# Mutating a helical minibinder against a GWxTD domain-containing protein

A proline in a long loop marks the binding site on this target, a GWxTD domain-containing protein from a Gemmatimonadota bacterium. Around it lie further loops, a strand and helical segments, bearing hydrophobic, polar and charged side chains. All structures and effects on binding described here were computed, and none was measured.

Target sequence: MKQRVARALLVLSALSRAAAAQRQVSQVRDRFADLPEARLDSLYGPLLYLMHPDERGVYPALSVSGKRDYLRRFWARRDPSPTTPQNEVEDGFYARVSEANRRFHEGGAGAIPGWRTDRGRIFISYGPPDDVLSRPQLGPTLPYEVWKYTRGRGRTVRKFCFVDLTRFGNYVLVYAADAAEASQPSWRQLLGREAYEQVLRF

Starting binder sequence: MSKRKAVVAFRRRQYRRRYGDPNPLFDRLFDLLEDPDSDEDEIAALLEEIRAELNPEMARFARQAVALARHVA

This is the structural model for those sequences.
Amino acid sequence: MKQRVARALLVLSALSRAAAAQRQVSQVRDRFADLPEARLDSLYGPLLYLMHPDERGVYPALSVSGKRDYLRRFWARRDPSPTTPQNEVEDGFYARVSEANRRFHEGGAGAIPGWRTDRGRIFISYGPPDDVLSRPQLGPTLPYEVWKYTRGRGRTVRKFCFVDLTRFGNYVLVYAADAAEASQPSWRQLLGREAYEQVLRF
Amino acid sequence: MSKRKAVVAFRRRQYRRRYGDPNPLFDRLFDLLEDPDSDEDEIAALLEEIRAELNPEMARFARQAVALARHVA
Repeated sequence: MKQRVARALLVLSALSRAAAAQRQVSQVRDRFADLPEARLDSLYGPLLYLMHPDERGVYPALSVSGKRDYLRRFWARRDPSPTTPQNEVEDGFYARVSEANRRFHEGGAGAIPGWRTDRGRIFISYGPPDDVLSRPQLGPTLPYEVWKYTRGRGRTVRKFCFVDLTRFGNYVLVYAADAAEASQPSWRQLLGREAYEQVLRF
Repeated sequence: MSKRKAVVAFRRRQYRRRYGDPNPLFDRLFDLLEDPDSDEDEIAALLEEIRAELNPEMARFARQAVALARHVA
């Protein structure tokens, strides 16, 4: 909100203030303004989860101003409420990216940002799970997590199971009960008996 | 197709979806993982080369591919 006054709107009274607030909030809330290239690139990376594969070659070759304009257009095309000051889809997406980076990073000192991990990807794509079963250490059983989603009204519970196959905190998506995600081949063997039973029961 | 080959083939598709361009280090890794008689020292050396030349996230992807292939072997 801090740049609201910077527009050419000071010349107008309350009427122009209402219209100016609409445009000003759009301009002020442009998270891409004045960002250096490294920051634009960090905001671009997670968009790979939303892109059609054919879209992927364009951004990297652009100038800094081209990258900024690309990101603005990307989100403008996906604004469900173009007459409102805020793009709720954009804001929700980046809030999930930020939370995924905080909660699901892997490797020492956050060497792998959460949005690049399998748990981070599912979190960004589906949002927070409605319930989580976490088994971080069970002797001979590999660590695993089961995420359950009961949203969506179809009476179909969606579940995802992640397994730490190396025991070093690197979780891979092994089982997915959703059309947009595929389970690993031989996922029953990969889960093992305990995780498989929990996927069924939970 | 064997369970190992199926797992590795699926991992190749995940690689292409995530990174797009082929990578010779990964192509060799996947070839080794499809073969149950592969030299484990060659796999270990290749994992180290990936870690040294690429980024930590790709190194993670490679180690998970090895773990997946071994679990169904």

The 73-residue binder met the target mainly through its first and fourth helices. The first ran along the target loop from Ala182 to Pro185, while the fourth stretched from the target's Ile112 past Leu165 to Leu190. Each mutant was made from, and compared with, the best design up to that point, called the reference.

## Phe10Ala and Arg60Asp

Phe10Ala with Arg60Asp was predicted to destabilize the complex severely, leaving no reliable binding pose. In the first helix, Phe10 had covered target residues Ala182 to Pro185. In the fourth, Arg60 had formed a salt bridge with the target's Glu106, packed against Ile112 and Asn170, and hydrogen-bonded to the Tyr171 backbone. Alanine removes the ring and aspartate reverses the charge facing Glu106, so either could have been responsible.

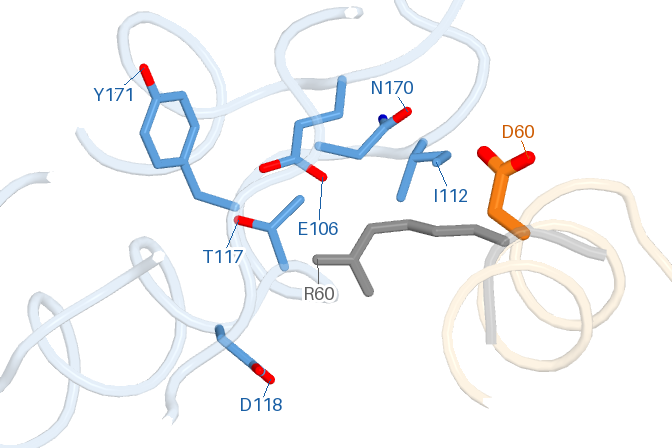
Arg60Asp near target Glu106, Ile112, Asn170 and Tyr171, with the old side chain gray, the new one orange and target residues blue. Only one of the repeated predictions is pictured each time, with dashes for its possible hydrogen bonds; the discussion ignores those that don't recur across predictions.

## Phe10Leu

Phe10Leu alone was enough for a large predicted destabilization, again without a dependable pose. Leucine is hydrophobic but lacks the broad, flat face that phenylalanine had laid on the target's Ala182 to Pro185. This suggested that the loop needed an aromatic ring.

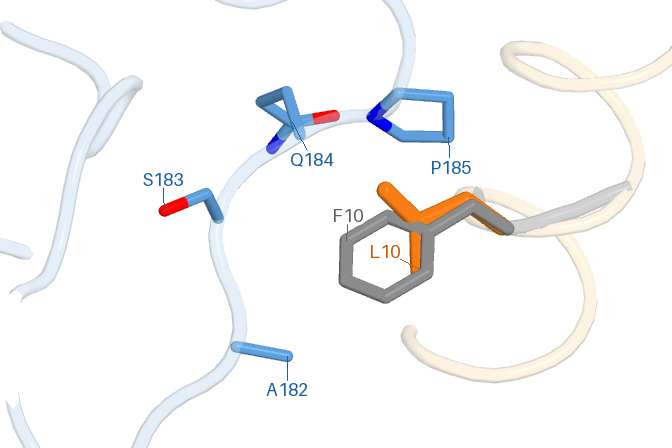
Phe10Leu overlaid on the earlier pose, beside target Ala182, Ser183, Gln184 and Pro185.

## Ala6Gly and Arg60Tyr

Combining Ala6Gly with Arg60Tyr was predicted to destabilize the complex greatly. Position 6, in the first helix, only grazed the target's Pro185 before and after. Tyr60 still packed on the target's Ile112 and Asn170, but a hydrogen bond replaced the Glu106 salt bridge, and the bond to Tyr171 disappeared. The bulky ring may have fitted poorly, or glycine may have loosened its helix.

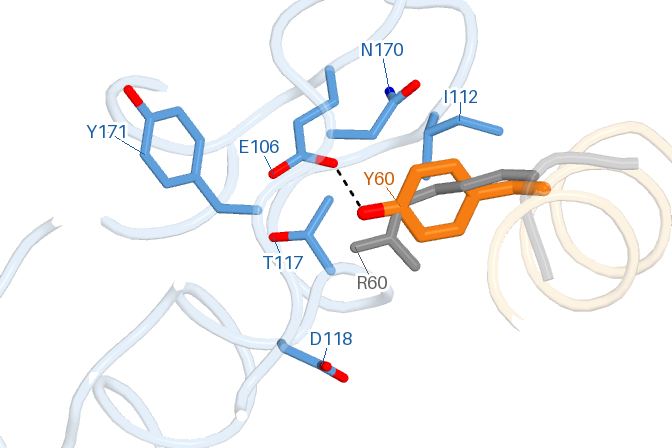
Arg60Tyr among target Glu106, Ile112, Asn170 and Tyr171.

## Arg60Tyr and Gln64Glu

A steep predicted loss of stability followed Arg60Tyr with Gln64Glu, and no pose could be trusted. Gln64, one turn past position 60, had packed on the target's Val172 and hydrogen-bonded to the backbone of Asn170 and Tyr171. Glutamate cannot donate hydrogen bonds as an amide does and is costly to bury, though its effect could not be separated from tyrosine's.

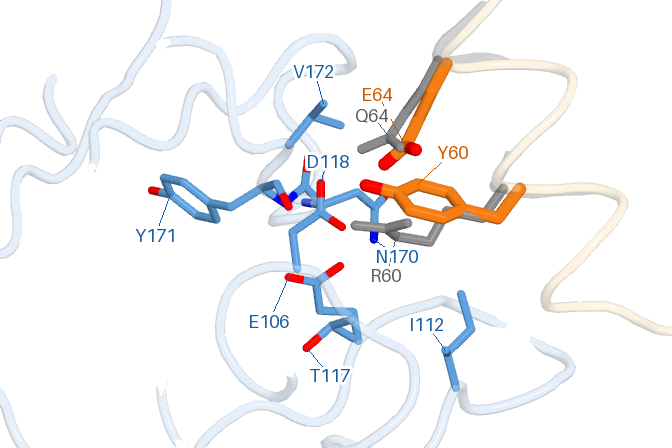
Arg60Tyr and Gln64Glu near target Glu106, Ile112, Asn170, Tyr171 and Val172.

## Pro56Asp

Pro56Asp was predicted to destabilize the complex sharply, and the binder found no convincing placement. Pro56, at the start of the fourth helix, had only brushed the target's Ala111 and Ile112, too little to explain the result. Its rigidity may have positioned the helix, or a charge may have been unwelcome beside those nonpolar residues.

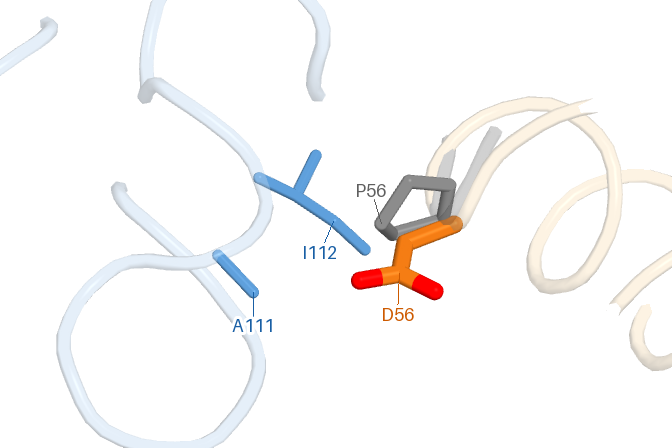
Pro56Asp overlaid on the earlier pose, beside target Ala111 and Ile112.

## Lys3Val and Arg11Lys

With Lys3Val and Arg11Lys, both in the first helix, the predicted destabilization was large and the pose uncertain. Lys3 had hydrogen-bonded to the target's Gln189, which a valine side chain cannot do. Arg11 had made only slight contact with the target's Val172 and Gln184, and lysine preserved its charge. Such sparse contacts did not account for the size of the loss.

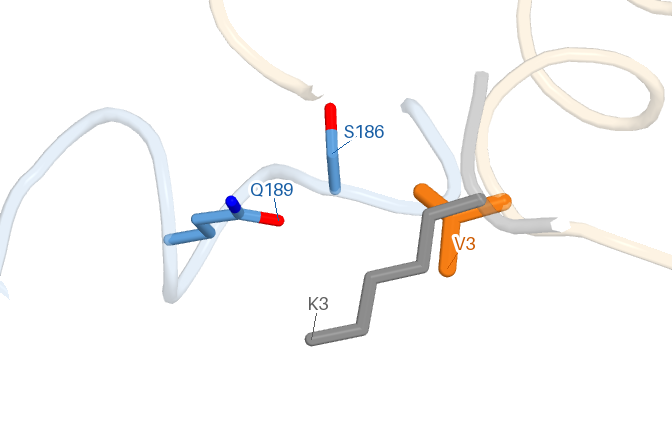
Lys3Val near target Ser186 and Gln189.

## Phe10Trp and Arg60Gln

Phe10Trp with Arg60Gln was predicted to stabilize the complex, and this mutant became the reference. Trp10 kept the packing along the target's Ala182 to Pro185 and added hydrogen bonding to the backbone of Ala182 and Ser183. Indole offers a larger face and an NH donor, which plausibly suited this exposed backbone. Gln60 still packed on the target's Ile112 and Asn170 but gave up the salt bridge and the Tyr171 bond.

Nearby, binder Ala6 settled on target Pro185, Val7 on Gln184 and Gln64 on Leu165, while Lys3 lost its bond to Gln189. Neither mutation was tested alone, so the credit stayed with the pair.

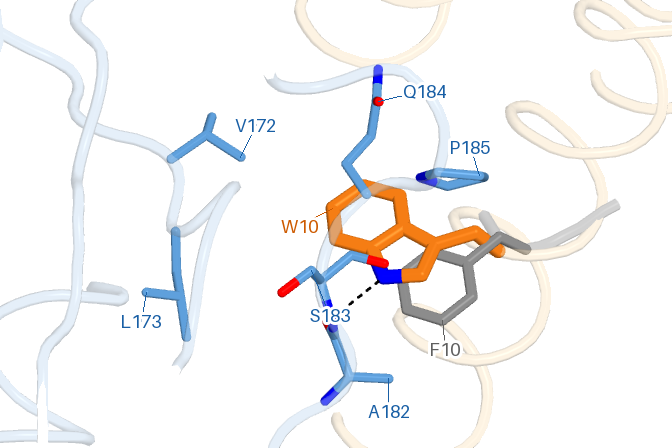
Phe10Trp beside target Val172, Leu173 and Ala182 to Pro185.

## Arg17Leu

Arg17Leu left the predicted stability essentially unchanged and was not adopted. This first-helix position hydrogen-bonded to the target's Arg56 through its own backbone, and leucine did likewise. That probably explained why the charged side chain was dispensable.

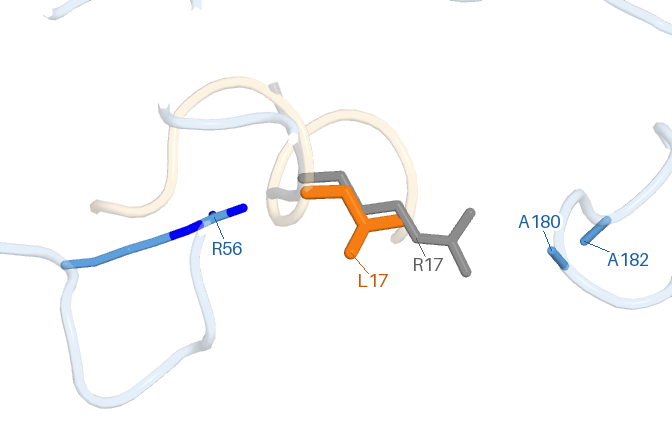
Arg17Leu near target Arg56, Ala180 and Ala182.

## Lys3Tyr and Arg17Tyr

Together, Lys3Tyr and Arg17Tyr were predicted to destabilize the complex markedly. Tyr3, like the lysine, stayed at the fringe of the target's Ser186 and Gln189, and also grazed Pro185. Tyr17 retained the backbone bond to the target's Arg56 and added packing on Arg121. No lost contact explained the outcome.

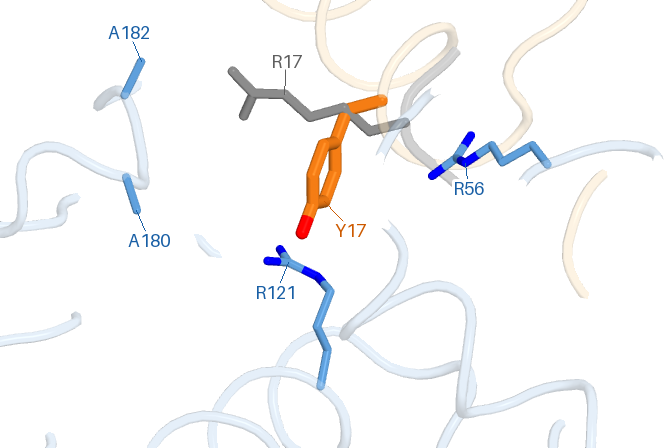
Arg17Tyr near target Arg56, Arg121, Ala180 and Ala182.

## Gly20Ala and Leu68Glu

The Gly20Ala and Leu68Glu mutant was predicted to be far less stable in complex. Position 20, in a binder loop, remained in light contact near the target's Arg56. In the fourth helix, Glu68 packed on the target's Leu165 as leucine had, but brought a charge to a hydrophobic surface. Binder Gln64 also lost its contacts with target Leu165 and the Asn170 backbone. The charge was a likely cause, although the loop may also have needed glycine's flexibility.

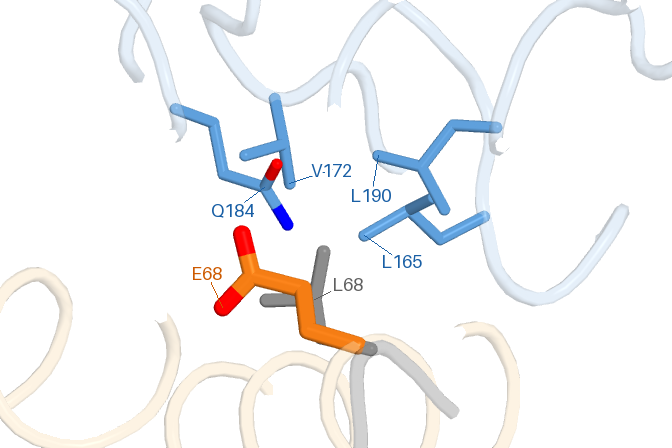
Leu68Glu among target Leu165, Val172, Gln184 and Leu190.

## Glu57Asp and Gln60Asp

Introducing Glu57Asp and Gln60Asp into the fourth helix was predicted to destabilize the complex heavily. Glu57 had packed on the target's Ile112 and Arg116 and formed a salt bridge with the latter, whereas Asp57 made only glancing contacts. Asp60 lost glutamine's packing on the target's Ile112 and Asn170. The binder shifted, and Trp10 left target Ala182 while gaining Val172 and Val174. The aspartates were probably too short, and may have been repelled by the target's Glu106.

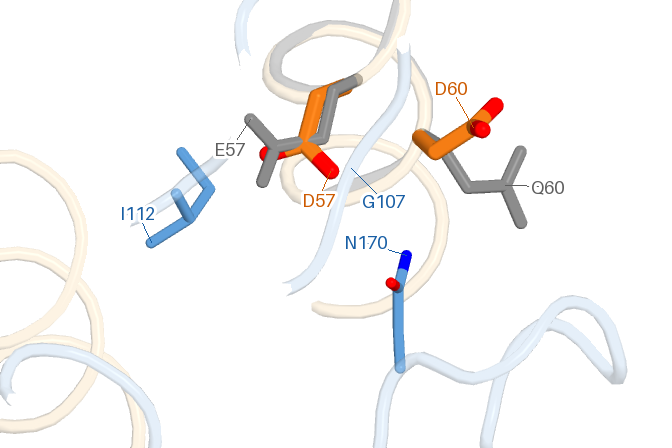
Glu57Asp and Gln60Asp near target Gly107, Ile112 and Asn170, with the earlier binder overlaid on the new pose.

## Ala67Pro and Leu68Val

Ala67Pro with Leu68Val brought a large predicted destabilization. Both original residues had packed on the target's Leu165. Pro67 now merely skimmed target Thr166, and Val68 hardly reached Leu165 or Gln184. Binder Gln64 lost its packing too. Proline disrupts helical hydrogen bonding and valine is short and a poorer helix former, so both may have disturbed the fourth helix.

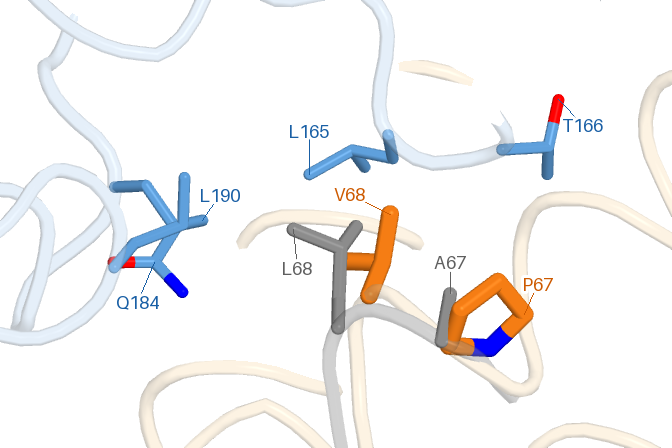
Ala67Pro and Leu68Val near target Leu165, Thr166, Gln184 and Leu190.

## Val7His and Ala73Leu

Val7His and Ala73Leu were jointly predicted to destabilize the complex by a wide margin. In the first helix, Val7 had packed on the target's Gln184 and Pro185. Histidine kept Gln184 and hydrogen-bonded to it, but lost Pro185. At the binder's C-terminus, Leu73 gave up alanine's faint contact with target Gln189. Binder Gln60 and Gln64 also lost contacts with target Asn170, suggesting a poorer fit across both helices.

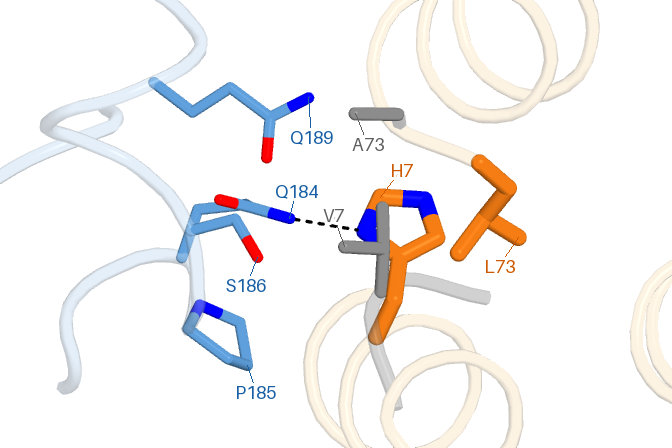
Val7His and Ala73Leu near target Gln184, Pro185, Ser186 and Gln189.

## Val7Asp

On its own, Val7Asp was predicted to destabilize the complex strongly. Aspartate hydrogen-bonded to the target's Gln184 and Ser186 but, like histidine, lost the packing on Pro185. Both results suggested that a small nonpolar side chain served this spot better than added hydrogen bonds, which must repay the cost of stripping water from polar groups.

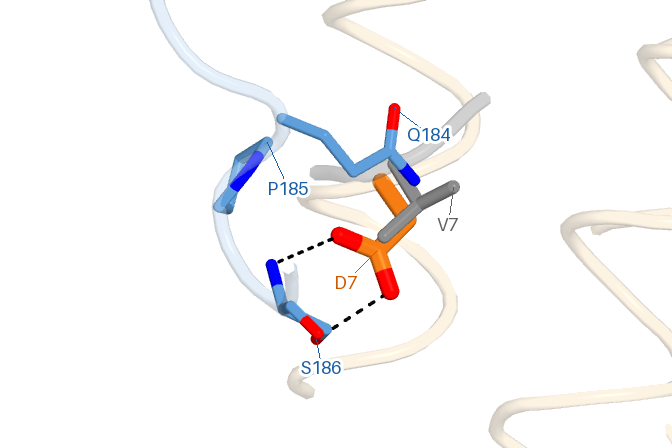
Val7Asp beside target Gln184, Pro185 and Ser186.

## Leu68Ala

Leu68Ala was predicted to destabilize the complex, though less drastically than the earlier pairs involving this position. Alanine could only graze the target's Leu165, where leucine had packed. New hydrogen bonds elsewhere, including binder Arg11 to target Gln184, did not compensate. Because alanine favors helices, lost hydrophobic contact was the likeliest cause.

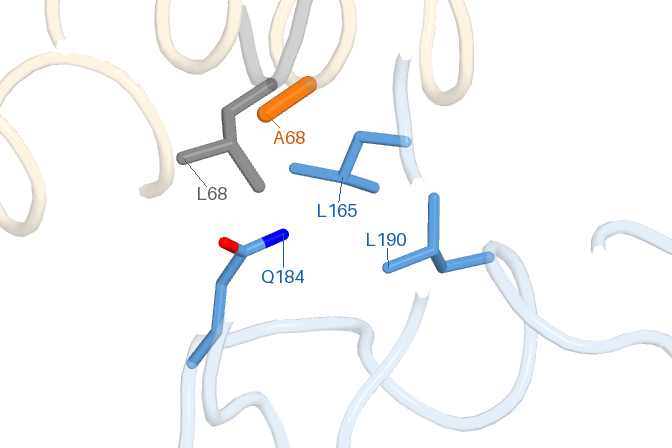
Leu68Ala among target Leu165, Gln184 and Leu190.

## Gln64Ser

Gln64Ser was predicted to stabilize the complex and was carried forward as the new reference. Glutamine had packed on the target's Leu165 and Val172 and hydrogen-bonded to the Asn170 backbone, whereas serine touched these only lightly. Further along the fourth helix, His71 gained packing on target Leu142. The contacts did not readily explain the improvement, but a smaller side chain may have let the helix seat more comfortably.

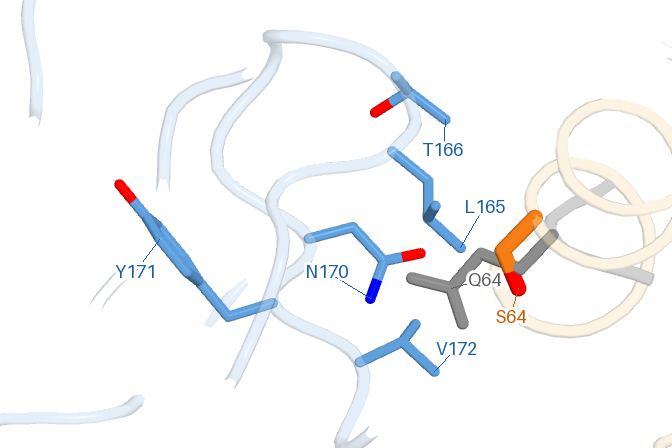
Gln64Ser near target Leu165, Thr166, Asn170, Tyr171 and Val172.

## Leu68Met and His71Ile

Leu68Met with His71Ile made no appreciable difference to predicted stability, so the reference stood. Met68 kept leucine's packing on the target's Leu165 and Gln184 and also reached Val172 and Leu190. Near the end of the same helix, Ile71 retained target Leu190 but traded Leu142 for packing and a backbone hydrogen bond with Gln189. Meanwhile, binder Trp10 lost its hydrogen bonds to the target backbone, which may have offset the added packing.

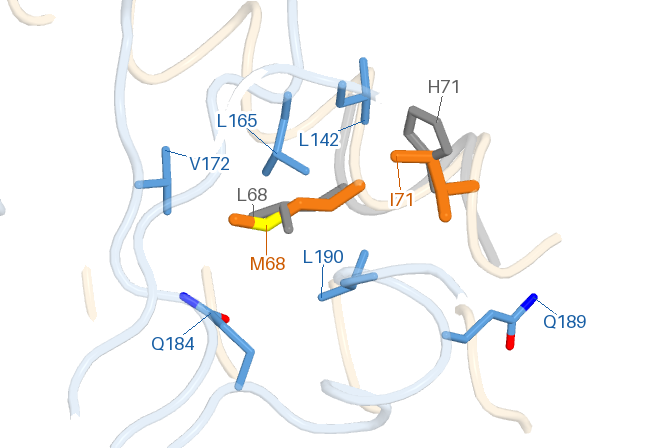
Leu68Met and His71Ile among target Leu142, Leu165, Val172, Gln184, Gln189 and Leu190.

## The final design

The best design carried Phe10Trp, Arg60Gln and Gln64Ser. It was predicted to form a much more stable complex than the starting binder, with a confidently modelled interface.

Final binder sequence: MSKRKAVVAWRRRQYRRRYGDPNPLFDRLFDLLEDPDSDEDEIAALLEEIRAELNPEMAQFARSAVALARHVA

In this model, binder Gln60 also hydrogen-bonded to target Glu106, and binder Arg17 and Arg18 formed salt bridges with target Glu181 and Asp118, respectively.

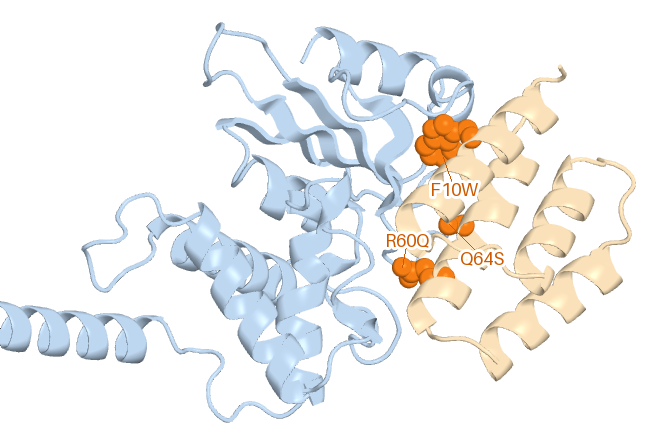
The final complex, with the target pale blue, the binder pale orange and side chains that differ from the start as orange spheres.

## What this target wants from a binder

Along the target loop from Ala182 to Pro185, the predictions favored a broad aromatic at binder position 10, with tryptophan in the best design, and a small nonpolar residue such as valine at 7. Leucine at 10 and aspartate at 7 each sufficed for a large predicted loss.

Around the target's Ile112 and Arg116, they favored keeping Pro56 and side chains long enough to pack at 57 and 60. Glu57 supplied a salt bridge, while a neutral glutamine served at 60. Every mutant with aspartate at these positions, or tyrosine at 60, fared badly, although only Pro56Asp was isolated.

Near the target's Leu165 and Leu190, they favored serine over glutamine at 64, an intact helix through Ala67, and a long hydrophobic side chain at 68. Leucine suited that position and methionine was tolerated alongside Ile71, whereas mutants with shorter or charged residues there lost predicted stability.

Overall, the predictions favored preserving nonpolar packing by both helices and avoiding new acidic residues at the interface. Additional contacts alone were a poor guide to predicted stability.